Mutating a nanobody against Mini-ribonuclease 3

The target is Mini-ribonuclease 3 from unclassified Lachnospiraceae: MEESRLRTYSPQTLAFLGDAVYSMHIRDYVVRTANCAAHKLHSKTIRYVSAKAQAQAIDAMREQLTEEEEDIFRRGMNTKTANSAKNASLEDYHKATGFEALVGWLHLKGEDERIVELVEKAIEINGKI

The starting nanobody, numbered sequentially like the target, is: QVQLVESGGGLVQAGGSLRLACIASGRIPSNLKMAWFRQAPGKEREFVAAIRLLLGTIYYGESVKGRFTISRDNAKNTVYLQMNRLKPEDTAVYFCAATSNLGRYIRYEDSFEFWGQGTQVTVSS

Modelled complex:
Amino acid sequence: MEESRLRTYSPQTLAFLGDAVYSMHIRDYVVRTANCAAHKLHSKTIRYVSAKAQAQAIDAMREQLTEEEEDIFRRGMNTKTANSAKNASLEDYHKATGFEALVGWLHLKGEDERIVELVEKAIEINGKI
Amino acid sequence: QVQLVESGGGLVQAGGSLRLACIASGRIPSNLKMAWFRQAPGKEREFVAAIRLLLGTIYYGESVKGRFTISRDNAKNTVYLQMNRLKPEDTAVYFCAATSNLGRYIRYEDSFEFWGQGTQVTVSS
Repeated sequence: MEESRLRTYSPQTLAFLGDAVYSMHIRDYVVRTANCAAHKLHSKTIRYVSAKAQAQAIDAMREQLTEEEEDIFRRGMNTKTANSAKNASLEDYHKATGFEALVGWLHLKGEDERIVELVEKAIEINGKI
Repeated sequence: QVQLVESGGGLVQAGGSLRLACIASGRIPSNLKMAWFRQAPGKEREFVAAIRLLLGTIYYGESVKGRFTISRDNAKNTVYLQMNRLKPEDTAVYFCAATSNLGRYIRYEDSFEFWGQGTQVTVSS
């Protein structure tokens, strides 16, 4: 996608896309490592795709982001949410939104190998829990 | 601290085959990335192939696709490079490299923390 067109997308739009892209990579990993019943695959996937899991992952890798990646993450993290108070982890939801915006942005740029780098690190971090 | 030892280099005629091995030792993280790079005299180091041990994902340089195959032996912490249909332009020192850090891209040599001493591959016409 052209850079000028890419800059027209809101962080919320990027996060919407990034949610699906990240989930696909996690499900691919889960299926390859555990051939089991569908409800167990779902449970295993939650370990990586929950807001808490994503927040922990981005916290562990944040200093290793490029300046441009950090900017996208920060823009996504700063999106407003009307119902943030009903979950005790408002900070987790903001970080997860930022992480998903970053993933969505990388996907639209065609930076598939970079996405794999982030996914691999996230799996390592969440797998220690 | 990961230590890497390459083996399997040598002299071979054009059209021939060689198999390189890289044995990793020390503390081996589950997300270790292992790669082969090569450097011909007077040239920059070139990406050859890589594998992510955690994900199983494999990457090849354009000049070796279809001729080289990277594989692993999980029990021995060893990565292999099977090199088929060798050409004189494949002549180089082949280096094994590894990292568990978040790099920029797996094809970039600056992403890798640990390096072997290299093994010479010479392809005669």

Every structure and binding outcome described here is computed rather than measured.

The first mutant is R52N/I106Y. In the starting binder, Arg52 of CDR2 forms salt bridges with the target's Glu117 and Glu120, while Ile106 of CDR3 rests on Glu113 and hydrogen-bonds to it through the backbone. Predicted binding is greatly reduced, and no reliable complex emerges. Removing a positive charge from this acidic helix is a plausible cause, though the bulkier tyrosine may contribute.

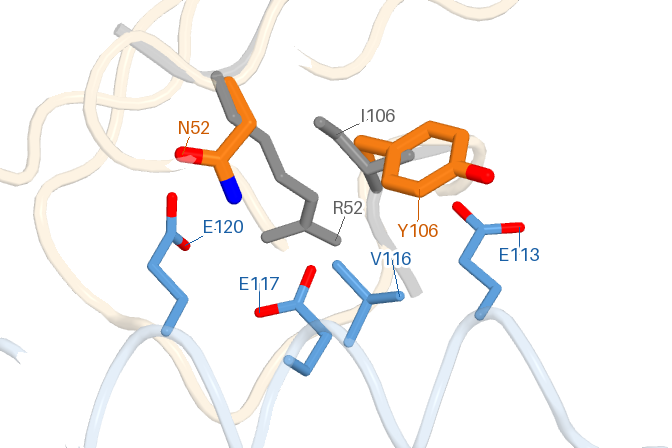
R52N/I106Y laid onto the starting pose near target Glu113, Glu117 and Glu120, with old side chains gray, new ones orange and target residues blue. These views use one predicted model apiece and draw its polar contacts as dashes; the text counts only contacts that most of the models share.

N31A/Y59F/S100R/R107Y touches all three binder loops. Asn31 hydrogen-bonds to the target's Glu124, Tyr59 lies against Glu113, Ser100 grazes Lys121, and Arg107 pairs with Glu113. The mutant strongly underperforms in silico and cannot be placed with confidence. Alanine and tyrosine cannot preserve the original hydrogen bond and salt bridge, but no single mutation can be blamed.

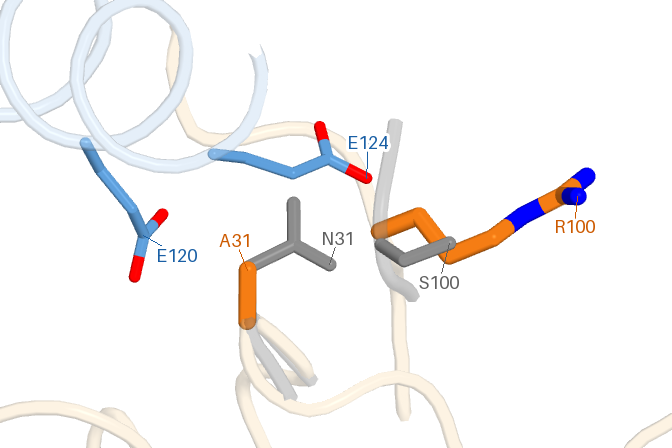
N31A and S100R laid onto the starting pose beside target Glu120 and Glu124.

L102Y/G103R/R104Y/R107E rewrites part of CDR3. The binder's Leu102 nestles among target Met61, Gln64, Glu117 and Leu118, and the Gly103 backbone bonds to Arg114. Arg104 brushes Arg114 and Glu117, while Arg107 pairs with Glu113. The combination is predicted to be highly deleterious, with no dependable binding mode. Larger side chains may crowd the site, and a glutamate at 107 could repel Glu113.

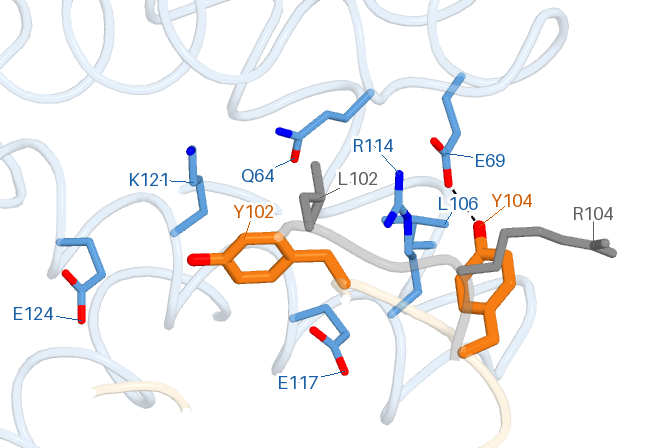
L102Y and R104Y, with target residues including Gln64, Arg114 and Glu117.

G103L alone replaces the binder glycine whose backbone bonds to target Arg114. The modelled interaction gets much weaker and its geometry becomes uncertain. Glycine permits close approaches and unusual backbone angles, so the loop, as arranged in this design, may have no room for leucine.

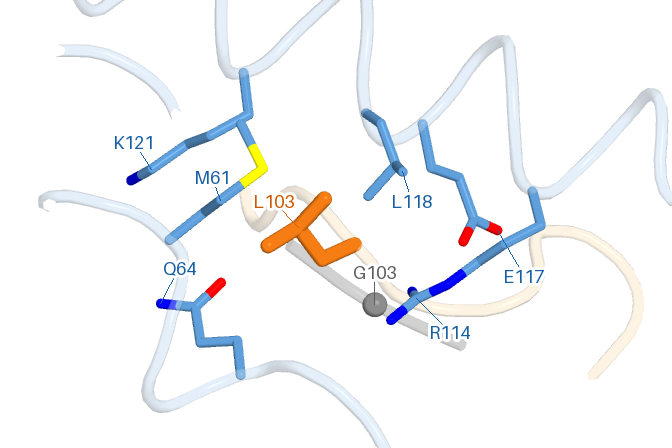
G103L, with target residues including Gln64, Arg114 and Glu117.

N31S shortens the CDR1 residue that touches target Glu120 and hydrogen-bonds to Glu124. It is predicted to strengthen binding, and the mutant becomes the current lead. Ser31 keeps those contacts and adds a backbone bond to Glu124. The binder's Ser30 now bonds to Glu124 too, and its Ser100 backbone to Lys121. The smaller polar side chain probably lets the loop settle closer to the helix.

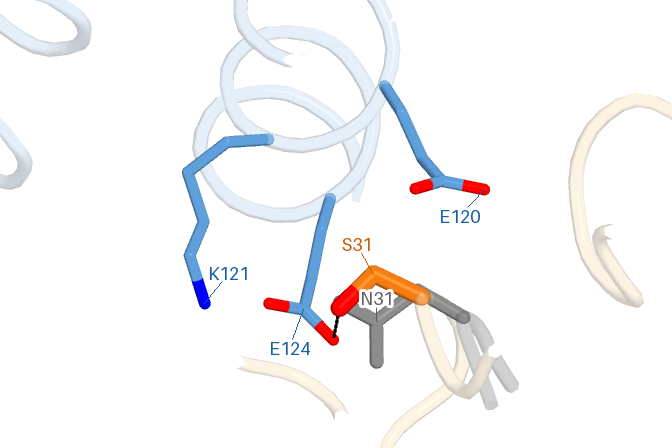
N31S beside target Glu120, Lys121 and Glu124.

P29Y/T57I/Y105K/I106R is built on that lead. The binder's Pro29 only skims target Glu124, and Thr57 has no lasting contact. Tyr105 hydrogen-bonds to Glu111 and leans on Glu113, which Ile106 also touches. Predicted binding is greatly improved, and all four mutations are carried forward.

Ile57 now packs against target Val116, a natural hydrophobic pairing, while the binder's Tyr29 remains marginal and Lys105 and Arg106 have no stable partners. The binder's Lys33 trades Glu120 for Glu113, Leu55 gains a backbone bond to Glu120, and Gly103 loses its bond to Arg114. The interface appears to have resettled, perhaps helped by extra positive charge near an acidic surface, but the credit cannot be divided.

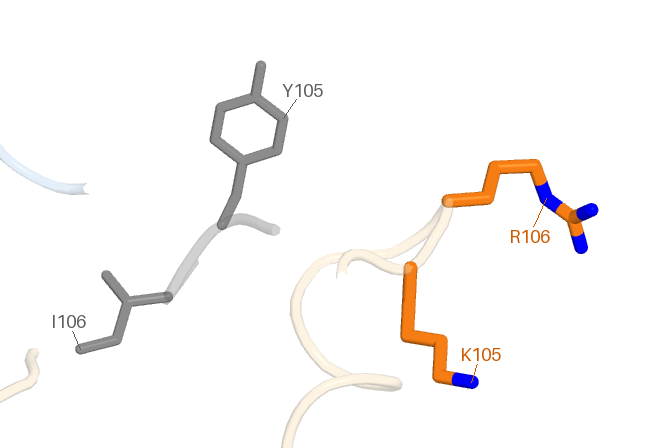
Y105K and I106R, with the old binder laid onto the new pose and no target residue close enough to draw.

R27Y replaces a CDR1 arginine lying near the target's similarly charged Lys128. Predicted binding is essentially unchanged, so the current lead stays. Tyr27 hydrogen-bonds to Lys128, and the binder's Ser31 picks up contact with Lys121. Relieving repulsion may count for little at this site, where water could already screen the charges.

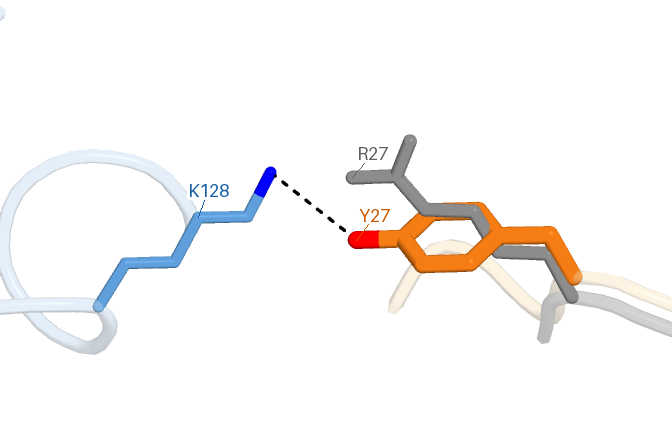
R27Y next to target Lys128.

Y59F removes the hydroxyl from the CDR2 tyrosine resting on target Glu113. This is predicted to weaken binding. Phenylalanine still packs there, so the contacts do not explain the loss, although a polar hydroxyl may suit a carboxylate neighbor better than a bare ring does.

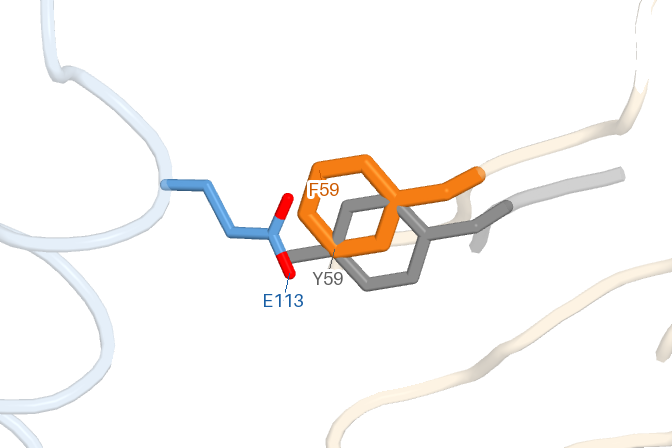
Y59F against target Glu113.

S30G/Y59F combines that mutation with removal of the side chain of binder Ser30, whose backbone bonds to target Glu124. The pair underperforms the current lead in silico. Gly30 retains the backbone bond and Phe59 still touches Glu113. Glycine might loosen CDR1, but Y59F could account for the decline by itself.

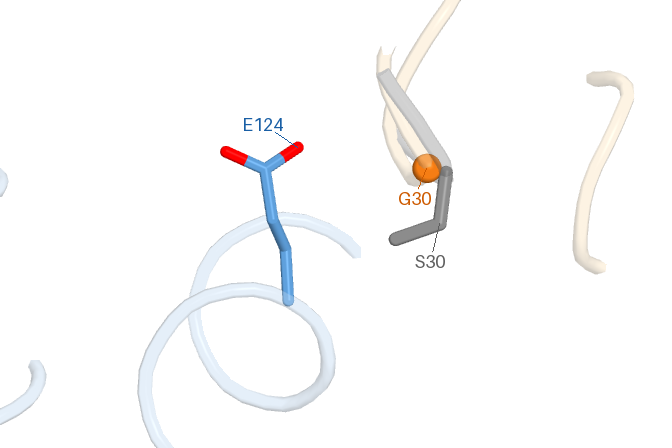
S30G beside target Glu124.

In S31T/I58T/T99L/L102F, binder Ile58 and Thr99 have no consistent target partners. Ser31 hydrogen-bonds to Glu124, and Leu102 fills its site near Met61 and Leu118, with backbone bonds to Gln64 and Arg114. Predicted binding is reduced. Thr31 and Phe102 still pack but lose those hydrogen bonds. The binder's Ser30 and Lys33 also lose links to Glu124 and Glu117, although Tyr59 gains one to Glu113. Extra bulk may hold the loops slightly away from the target.

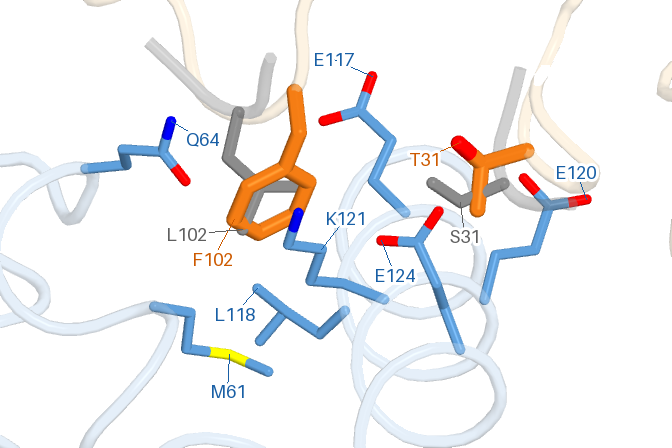
L102F and S31T, with target residues including Met61, Gln64, Leu118 and Glu124.

G103L/R107S alters two CDR3 positions. In the current lead, Gly103 only brushes target Gln64, and Arg107 no longer has a regular partner. The modelled interaction gets stronger, and this mutant takes over as the current lead.

Leu103 packs against Gln64. Elsewhere in the binder, Ser31 contacts Lys121 and Tyr59 hydrogen-bonds to Glu113, while Lys33 gives up its salt bridge with Glu117. Ser107 stays clear of the target. G103L was predicted to be highly deleterious in the starting design, where the glycine bonded to Arg114. The intervening mutations, or R107S itself, may have made room for leucine.

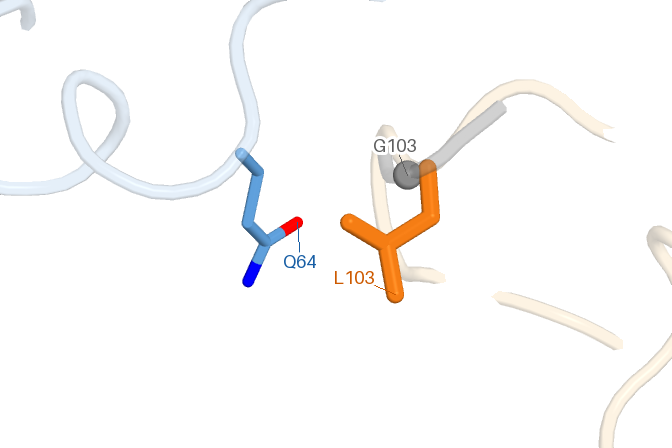
G103L beside target Gln64.

Y29D/S31Y/L55S/L102I again spans all three loops. The binder's Tyr29 now packs on target Glu124, Ser31 bonds to Lys121 and Glu124, Leu55 touches the target's own Tyr29 and Glu120, and Leu102 reaches Leu118. The set is predicted to be deleterious. Asp29 makes a backbone bond to Lys128 and Ser55 bonds to Glu120, but Tyr31 disengages and Ile102 misses Leu118. The binder's Ser30 and Ile57 lose their hold on Glu124 and Val116. The new polar contacts apparently cannot make up for the poorer fit.

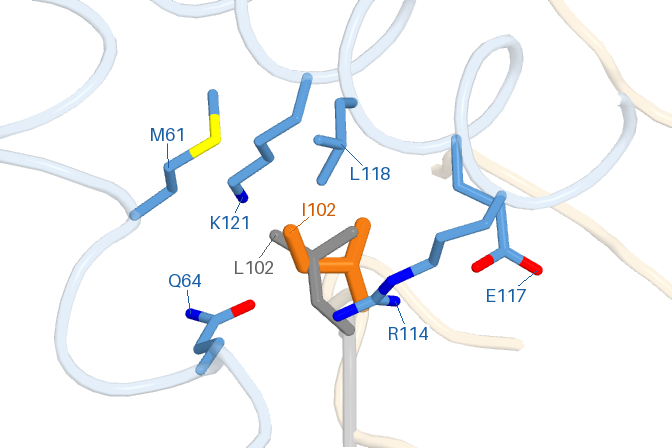
L102I, with target residues including Met61, Gln64 and Leu118.

R52H/L54Y/Y59H/L102N changes central binder residues. Arg52 now bridges target Glu113, Glu117 and Glu120, and Leu54 lies against the target's Tyr29, Glu120, Ile123 and Lys128. Tyr59 bonds to Glu113, and Leu102 sits by Met61 and Leu118. Predicted binding is sharply reduced, leaving no trustworthy pose. Histidine is shorter than arginine and mostly uncharged, and asparagine is a poor substitute for leucine's hydrophobic surface, so several losses probably add up.

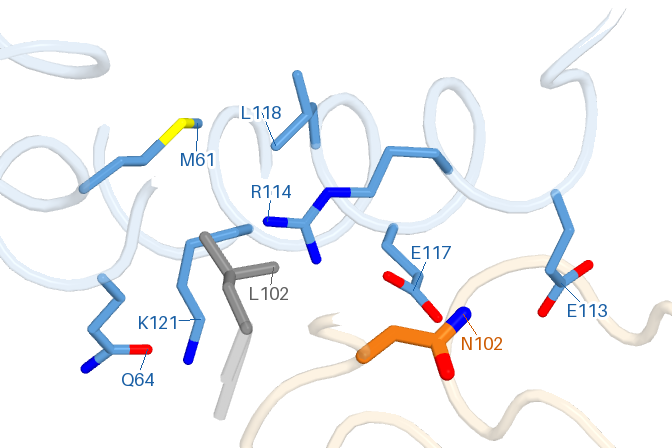
L102N laid onto the lead's pose, with target residues including Met61, Gln64 and Leu118.

L54I/L55R/L102I/L103T replaces four binder leucines. Leu54 and Leu55 cover the target's Tyr29 and Glu120, Leu102 reaches Leu118, and Leu103 rests on Gln64. The mutant is predicted to weaken binding substantially. Arg55 gains a salt bridge with target Asp28 and a hydrogen bond to His25, but leaves Tyr29. Ile54 swaps Lys128 for Glu124, Ile102 again misses Leu118, Thr103 hardly reaches Gln64, and the binder's Ser30 releases Glu124. An added salt bridge seems unable to offset these scattered losses.

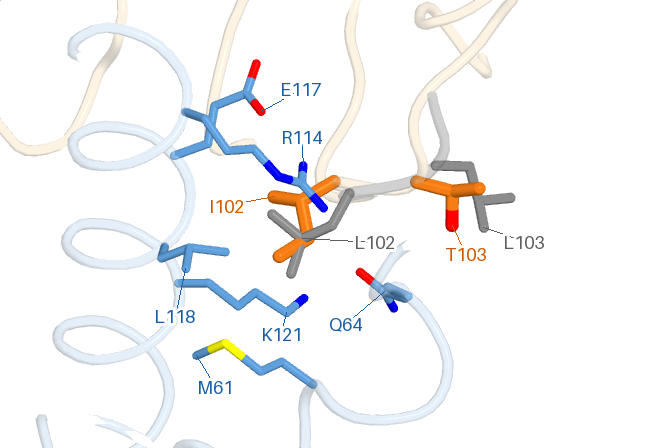
L102I and L103T, with target residues including Met61, Gln64 and Leu118.

R52G/L54F/Y59H/S100G changes the binder's Arg52 amid the target glutamates, Leu54 beside Ile123, Tyr59 at Glu113, and Ser100, whose backbone bonds to Lys121. It underperforms severely in silico, and no convincing complex forms. Glycine cannot supply the charge or packing of Arg52, a likely cause, though the other mutations may share responsibility.

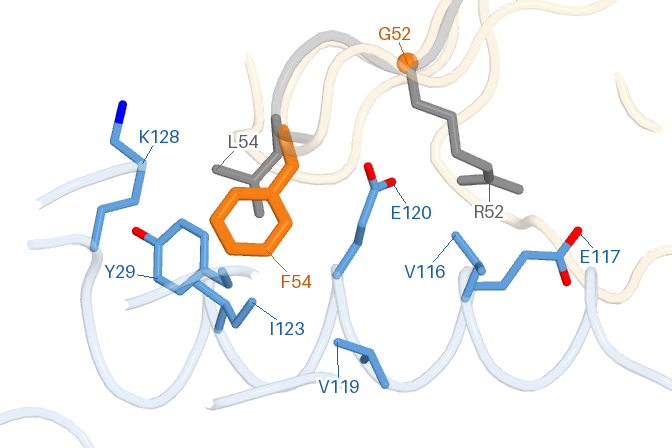
L54F and R52G laid onto the lead's pose, with target residues including Tyr29, Glu117, Glu120 and Ile123.

The best design overall carries P29Y/N31S/T57I/G103L/Y105K/I106R/R107S. Its interface is modelled with confidence, and its predicted binding is greatly improved over the start.

Its sequence is: QVQLVESGGGLVQAGGSLRLACIASGRIYSSLKMAWFRQAPGKEREFVAAIRLLLGIIYYGESVKGRFTISRDNAKNTVYLQMNRLKPEDTAVYFCAATSNLLRKRSYEDSFEFWGQGTQVTVSS

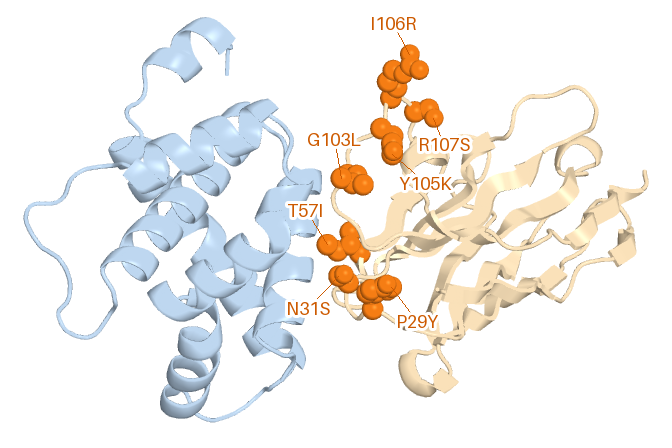
The final complex, with the target pale blue, the binder pale orange and side chains that differ from the start as orange spheres.

The predictions favor a binder that meets the target's acidic helix, from Glu113 to Glu124, with positive charge and hydrogen-bond donors. Binder Arg52 and Lys33 supply the salt bridges. Tyrosine is preferred to phenylalanine at 59, beside Glu113, and a small serine suits position 31, bonding to Glu124 alongside Ser30.

Around this polar core, the models favor aliphatic side chains: Leu54 and Leu55 by the target's Tyr29, Ile57 on Val116, and Leu102 against Met61 and Leu118. Leucine at 103 can add packing on Gln64, but is favored only in the remodelled loop, together with Ser107.

The predictions argue against removing Arg52, enlarging residue 31, or exchanging Leu102 for aromatic, polar or beta-branched residues, although those changes were tested only in combinations. They also give little reason to trade close packing for new polar contacts at the edge of the site.